Side-chain changes in a minibinder against a Pseudanabaena peptidase S1

The surface covered by the binder consisted of short stretches of strand and several surrounding loops, with aromatic, proline and charged side chains. It belonged to peptidase S1 from an unclassified Pseudanabaena, and the sequence used may represent one domain of that protein. All structures and outcomes were computed, and none was confirmed by experiment.

Target sequence: MSFSSRQLGLLMATCLSMAVMHGLPVVSQNSSQNLLSPRFSPDPLIYNGVTSGSTPLSALAGAQTIKGRCQGFATDKPNHKIRLKEPFGFLSLKVFSGGDITLLVKGPDGIYCRDEPNPELSGAWPAGEYQVWVGSKSGDRTQYRLSISETRQ

Starting binder, 63 residues: QRYFGYSEDSPSYRVFLLFLDDYERRYGEPSDDYRNFSDEFRREYFRFSDDYRRRHGIPYIDA

The predicted pose of the binder on its target:
Amino acid sequence: MSFSSRQLGLLMATCLSMAVMHGLPVVSQNSSQNLLSPRFSPDPLIYNGVTSGSTPLSALAGAQTIKGRCQGFATDKPNHKIRLKEPFGFLSLKVFSGGDITLLVKGPDGIYCRDEPNPELSGAWPAGEYQVWVGSKSGDRTQYRLSISETRQ
Amino acid sequence: QRYFGYSEDSPSYRVFLLFLDDYERRYGEPSDDYRNFSDEFRREYFRFSDDYRRRHGIPYIDA
């Protein structure tokens, strides 16, 4: 029996190419959605969510120096991850809600908590990864909009 | 709050004013062009600001 009659090598090569393409693009797309450079678009960048979980923000923040009051409850995992490719001269991260929202952000320069209505963190932001927890003071499920802008909100 | 959304009493606004003073000493009297926040101006400021804050222990995010 000859090897030339089946073209199985073509099918295997095609399948391998398709598999590699499917694996890589999906992961890259998710990663690039959280990666920001100055002059990103759209501005503001909006993430919708709902609070949940019973982990105290104070426990998530840990024993390190904390800027602000870490009240309320969230999930164990951060609700959002944001990576800044380079330093921002100004960035505003604000959470809009009709309920009792609280905010915890872990970043390269420290840990920040805000418990004021519609909590906001703004100023200069060093490059690096930021982990964002959006929690509820009451522990109830509350809808929110996380808004990231290069202008004051 | 005319630049980058800073409040006028913030450490970040003071760092920006220090940048403007340093920029003018290095490049002369400001022209209208640098006040339009060109990419070059923004890169210069971001570099100056990051270096200054690292050296002087100035917070980045509003505390």

Each trial made a single change in the binder and was compared with the running best, initially the starting design.

Trial 1 made D62E in the binder's C-terminal loop, where the backbone of D62 had hydrogen-bonded to target R114 and S122. In this variant, predicted recognition of the target was poorer than in the running best. No reliable pose emerged. Because the original bonds used the backbone, they did not readily explain the cost of a longer side chain.

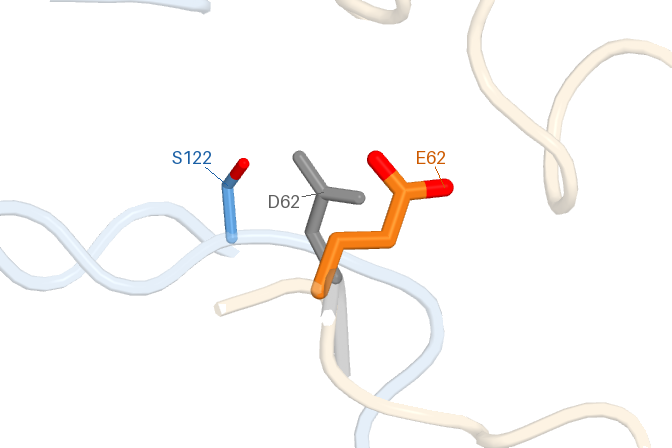
D62E beside target S122, with the old side chain in gray, the new one in orange and target residues in blue. Only one of the repeated predictions is pictured each time, with dashes for its possible hydrogen bonds; the text counts only contacts that most of the models share.

Trial 2 made S7D at a loop serine that had only grazed target R152. After this change, the binder showed roughly the same predicted affinity as the running best. D7 formed a salt bridge with R152, perhaps gaining no more than it cost to strip water from the charges. The change was not kept.

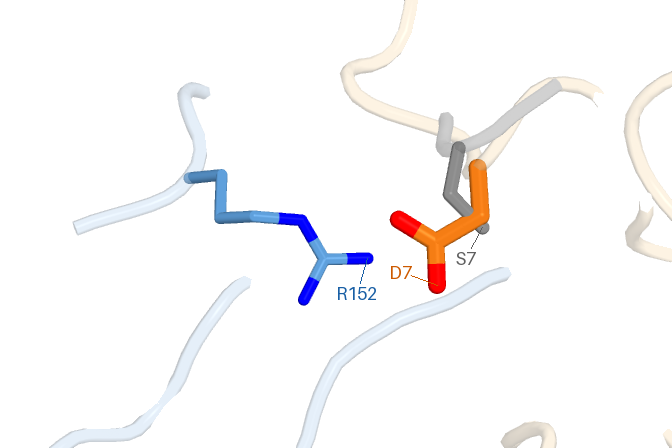
S7D with target R152.

Trial 3 made R42F in the second helix, where R42 had rested against target R39 despite their like charges. Predicted affinity worsened greatly, and the binder could not be placed with confidence. Any relief of repulsion was apparently outweighed by losing the long, positively charged side chain.

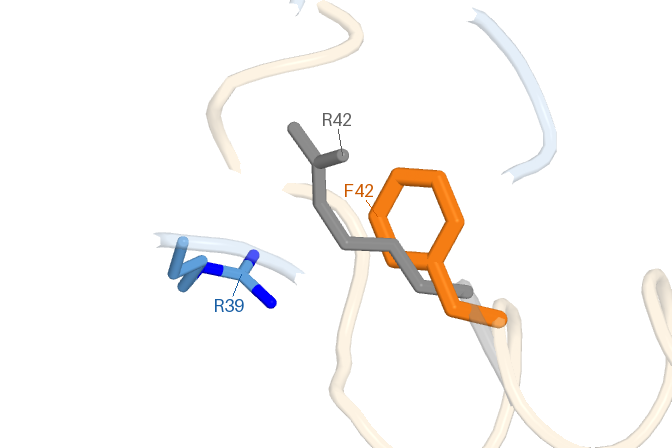
R42F laid onto the earlier design's pose, with target R39.

Trial 4 made G5I at a loop glycine whose backbone had hydrogen-bonded to target R152. The predicted consequence was much weaker binding. The pose was uncertain, but a greasy, beta-branched side chain may have suited neither the loop's shape nor the charged neighbor.

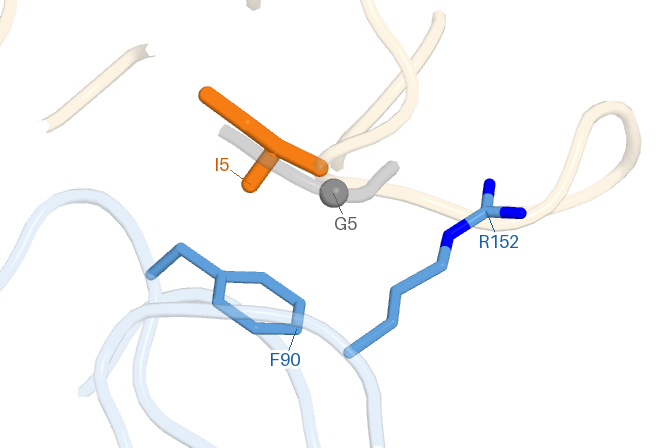
G5I with target F90 and R152.

Trial 5 made P59K in the C-terminal loop, where P59 had lightly brushed target K67. With P59K, predicted binding came out weaker than for the running best. No dependable pose was found. Lysine may have repelled K67, or the loop may have needed proline's stiffness.

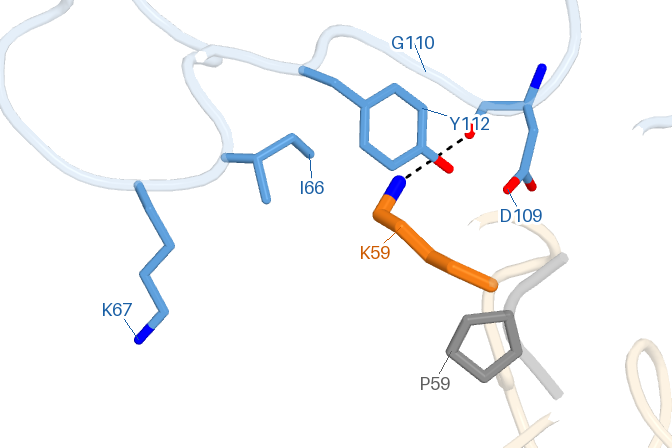
P59K with target I66, K67, D109, G110 and Y112.

Trial 6 made Y6L. This loop tyrosine had packed against target G89 and F90 and hydrogen-bonded to the G89 backbone. The change was predicted to be highly unfavorable for binding. The pose became unreliable, plausibly because leucine offered neither a flat ring nor a hydroxyl.

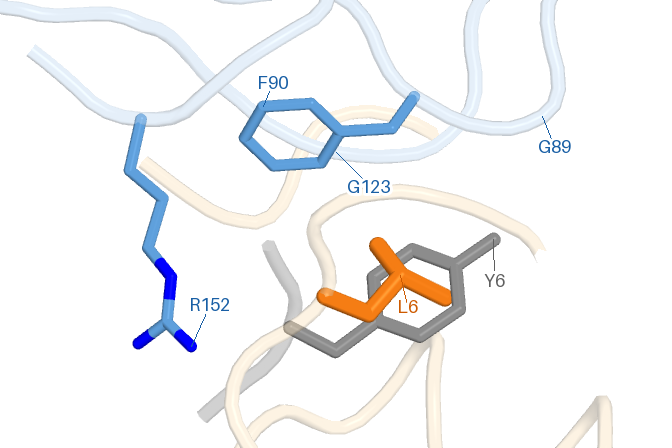
Y6L with target G89, F90, G123 and R152.

Trial 7 made Y60K. In the C-terminal loop, Y60 had lain against target D109, A124 and P126 and shared a backbone hydrogen bond with A124. In the Y60K variant, predicted recognition was far poorer, and no convincing pose remained. Although lysine could in principle pair with D109, it probably could not replace the packing of a broad ring.

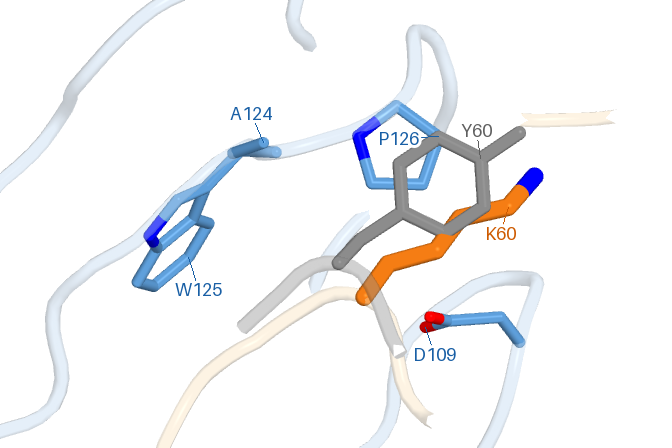
Y60K with target D109, A124, W125 and P126.

Trial 8 made F4W in the N-terminal loop, where F4 had packed against target F90. After F4W, the binder showed a large gain in predicted affinity. W4 itself held no consistent target contact, but the backbone of binder R35 gained a hydrogen bond to target R39, and binder R42 now lay against target P38. The larger ring may have helped indirectly by altering how the binder sat. This variant became the running best.

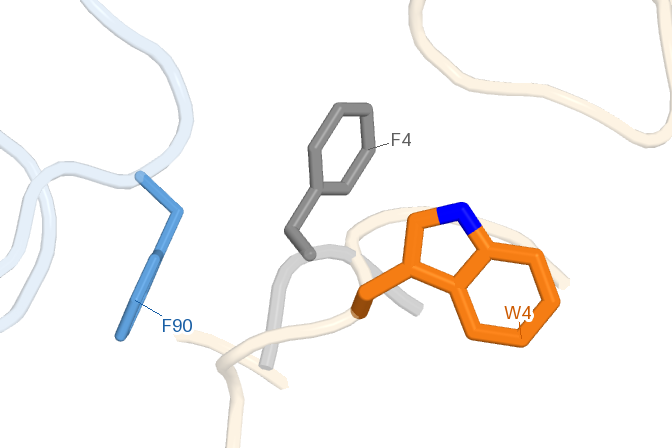
F4W with target F90.

Trial 9 made R35E at the loop residue whose backbone now bonded to target R39. Predicted affinity worsened. E35 made no lasting target contact, and the backbone bond from binder F37 to R39 was also lost, although binder P59 gained packing on target Y112. An opposite charge thus failed to engage R39, perhaps because the loop shifted.

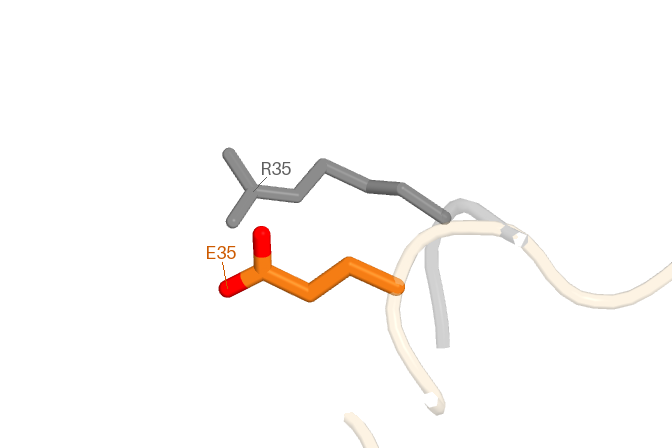
R35E, with the old binder laid onto the new pose and no target residue close enough to be drawn.

Trial 10 made I61L. This loop isoleucine had nestled against target Y112, L121 and W125, with a backbone hydrogen bond to A124. The predicted consequence was weakened binding. L61 touched the same hydrophobic side chains, but the A124 bond disappeared, and the backbones of binder Y60 and L61 bonded to Y112. The different branching probably repositioned the chain, suggesting that shape mattered as well as hydrophobicity.

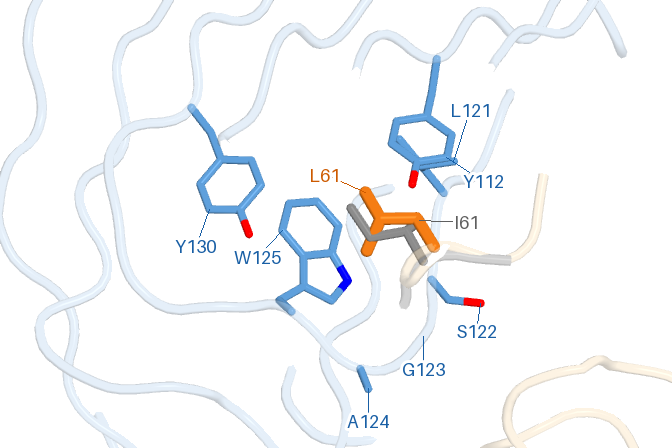
I61L with target Y112, L121, S122, G123, A124, W125 and Y130.

Trial 11 made G5D, returning to the glycine whose backbone bonded to target R152. With G5D, predicted binding came out stronger than for the running best. D5 kept that bond, added a salt bridge to R152 and a hydrogen bond to its backbone, and packed against target F90, T151 and R152. Binder F37 lost its backbone bond to target R39. Unlike isoleucine, aspartate offered a short polar group that probably complemented R152. The design carrying F4W and G5D became the running best.

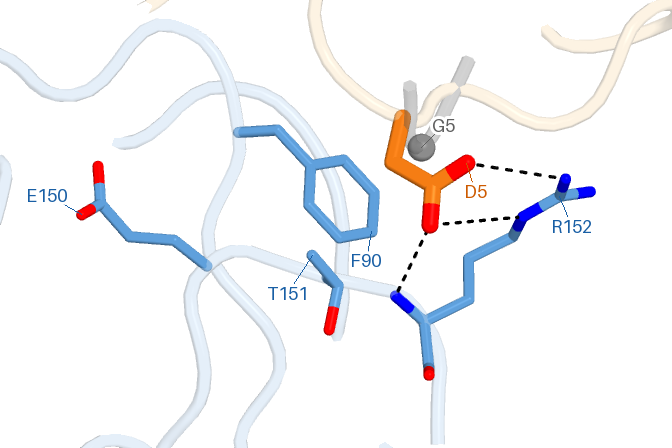
G5D with target F90, E150, T151 and R152.

Trial 12 made Y60H. Y60 still packed against target D109, A124 and P126, with backbone hydrogen bonds to D109 and A124. The change was predicted to be very unfavorable for binding. H60 kept those bonds and added a side-chain bond to D109, but lost the packing on A124, while binder R35 stopped packing on target R39. As with lysine, polarity seemed a poor substitute for the larger ring.

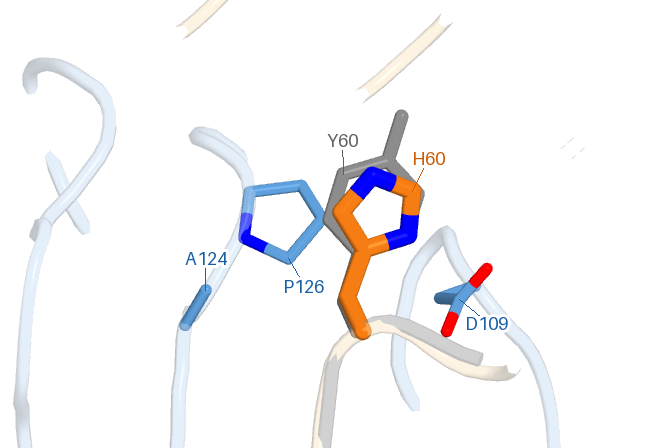
Y60H with target D109, A124 and P126.

Trial 13 made F46Q in the second helix, where F46 had covered target P87, F88 and G89. In this variant, predicted recognition was much poorer, and the binder's placement became uncertain. A flexible polar amide was probably ill suited to this largely nonpolar patch.

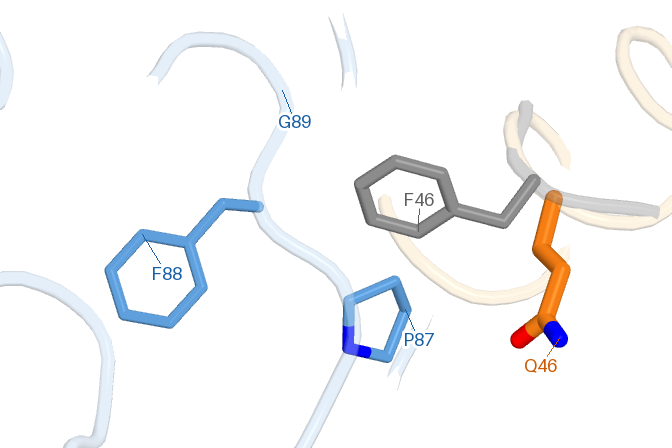
F46Q laid onto the earlier design's pose, with target P87, F88 and G89.

Trial 14 made N36D at a loop position without any persistent target contact. After N36D, the binder showed a large loss in predicted affinity. D36 formed a salt bridge with target R39, and binder Y6 gained packing on target G123. However, binder R35 lost its packing on R39, and binder R42 its hydrogen bond to the target P87 backbone. The new charge pair may have displaced more useful contacts.

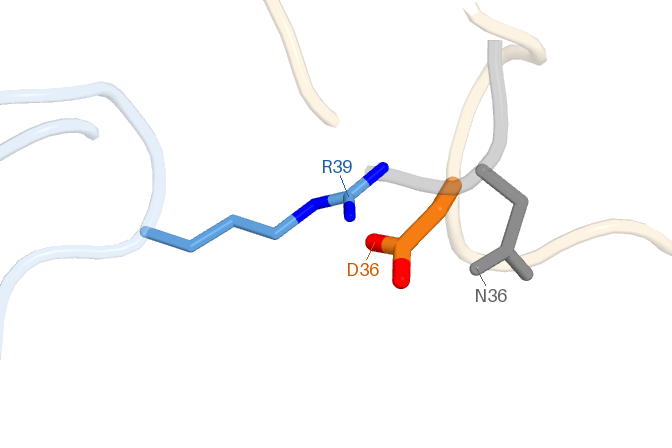
N36D with target R39.

Trial 15 made S12A in the first helix, where S12 had made only glancing contact with target A124. Predicted affinity worsened sharply, and no trustworthy pose was obtained. So slight a contact did not explain the loss, though the hydroxyl may have supported the binder's own fold.

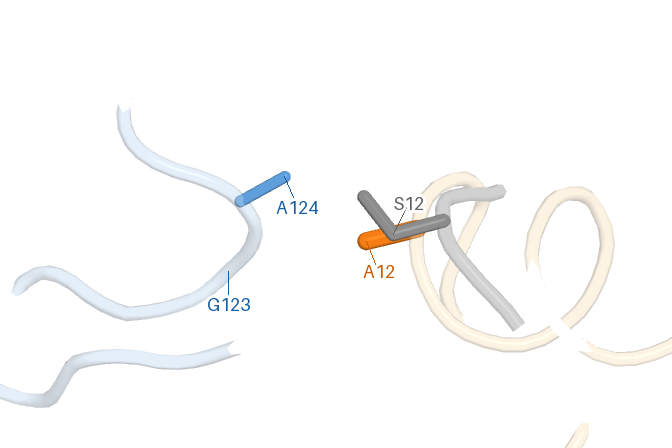
S12A laid onto the earlier design's pose, with target G123 and A124.

Trial 16 made Y6L again, now alongside F4W and G5D, with Y6 still packed on target G89 and F90 and bonded to the G89 backbone. The predicted consequence was greatly weakened binding. L6 touched target F90 and G123 but lost G89 entirely. Packing of binder R35 on target R39, and of binder Y60 on target A124, also disappeared. Both trials suggested that tyrosine's ring and hydroxyl anchored this loop.

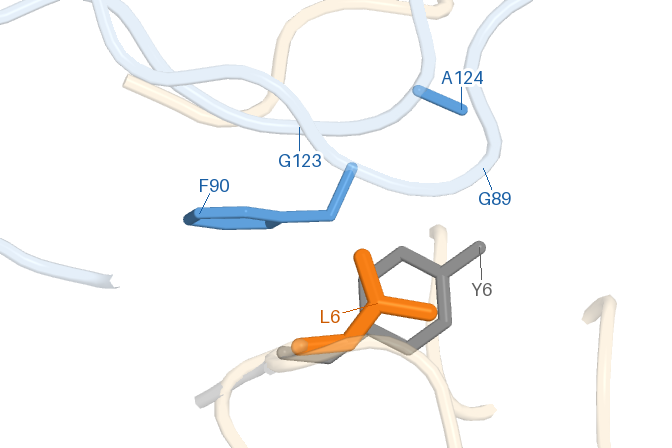
Y6L with target G89, F90, G123 and A124.

Trial 17 made R42E. By now, R42 packed on target P38, formed a salt bridge with target E86 and hydrogen-bonded to the P87 backbone. With R42E, predicted binding came out far weaker, and the pose was unreliable. Like phenylalanine, glutamate could not supply arginine's hydrogen-bond donors, and it probably also repelled E86.

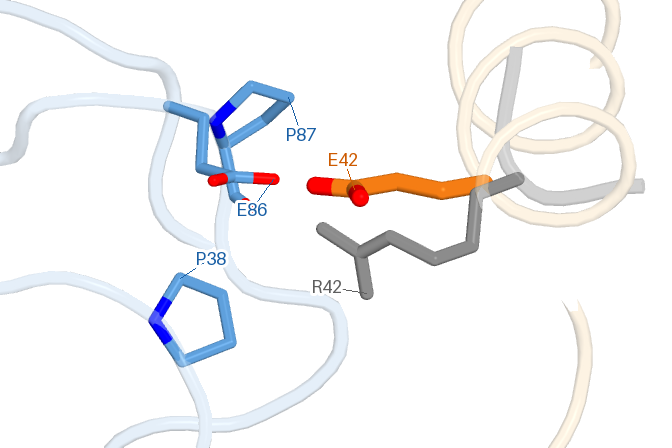
R42E laid onto the earlier design's pose, with target P38, E86 and P87.

Trial 18 made F46W at the helical phenylalanine lying against target P87, F88 and G89. The change was predicted to be strongly unfavorable for binding. W46 kept P87 and F88 but exchanged G89 for target A124, and binder R42 lost its bond to the P87 backbone. Together with F46Q, this suggested that the patch needed a nonpolar ring of about phenylalanine's size.

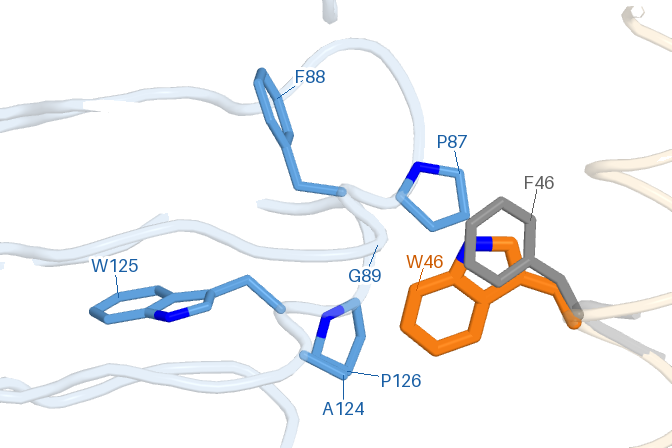
F46W with target P87, F88, G89, A124, W125 and P126.

The best design overall carried F4W and G5D and was predicted to bind far better than the start. Its interface was modelled with confidence, and in it W4 did pack against target G89 and F90.

Final binder: QRYWDYSEDSPSYRVFLLFLDDYERRYGEPSDDYRNFSDEFRREYFRFSDDYRRRHGIPYIDA

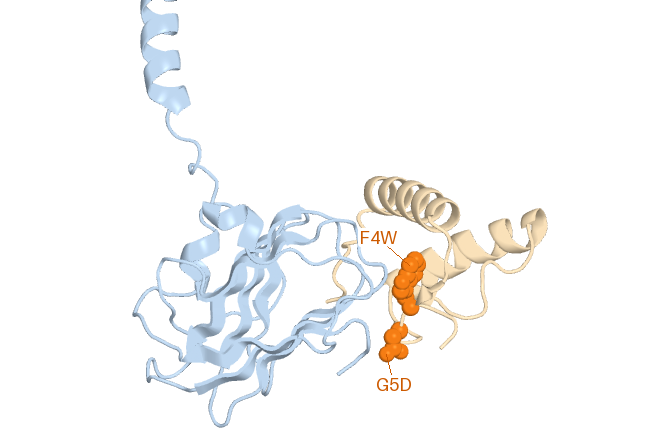
The final complex, with the target in pale blue, the binder in pale orange and the side chains that differ from the start as orange spheres.

The predictions favored three groups of contacts. In the binder's N-terminal loop, these were tryptophan at position 4 and tyrosine at 6 against target G89 and F90, with aspartate at 5 paired with target R152. On the second helix, they were arginine at 42, reaching target P38, E86 and P87, and phenylalanine at 46 over target P87 to G89. In the C-terminal loop, they were tyrosine at 60 against target A124 and P126, isoleucine at 61 against target Y112, L121 and W125, and aspartate at 62 with its backbone bonded to target S122.

The predictions disfavored smaller or nonaromatic replacements for those tyrosines, a polar or bulkier residue at 46, and acids at binder positions 35, 36 and 42. They also favored keeping binder S12 and P59 despite their faint contacts. A new salt bridge was not enough on its own: of those formed from positions 5, 7 and 36, only the one from position 5, which came with packing and hydrogen bonds, accompanied stronger predicted binding.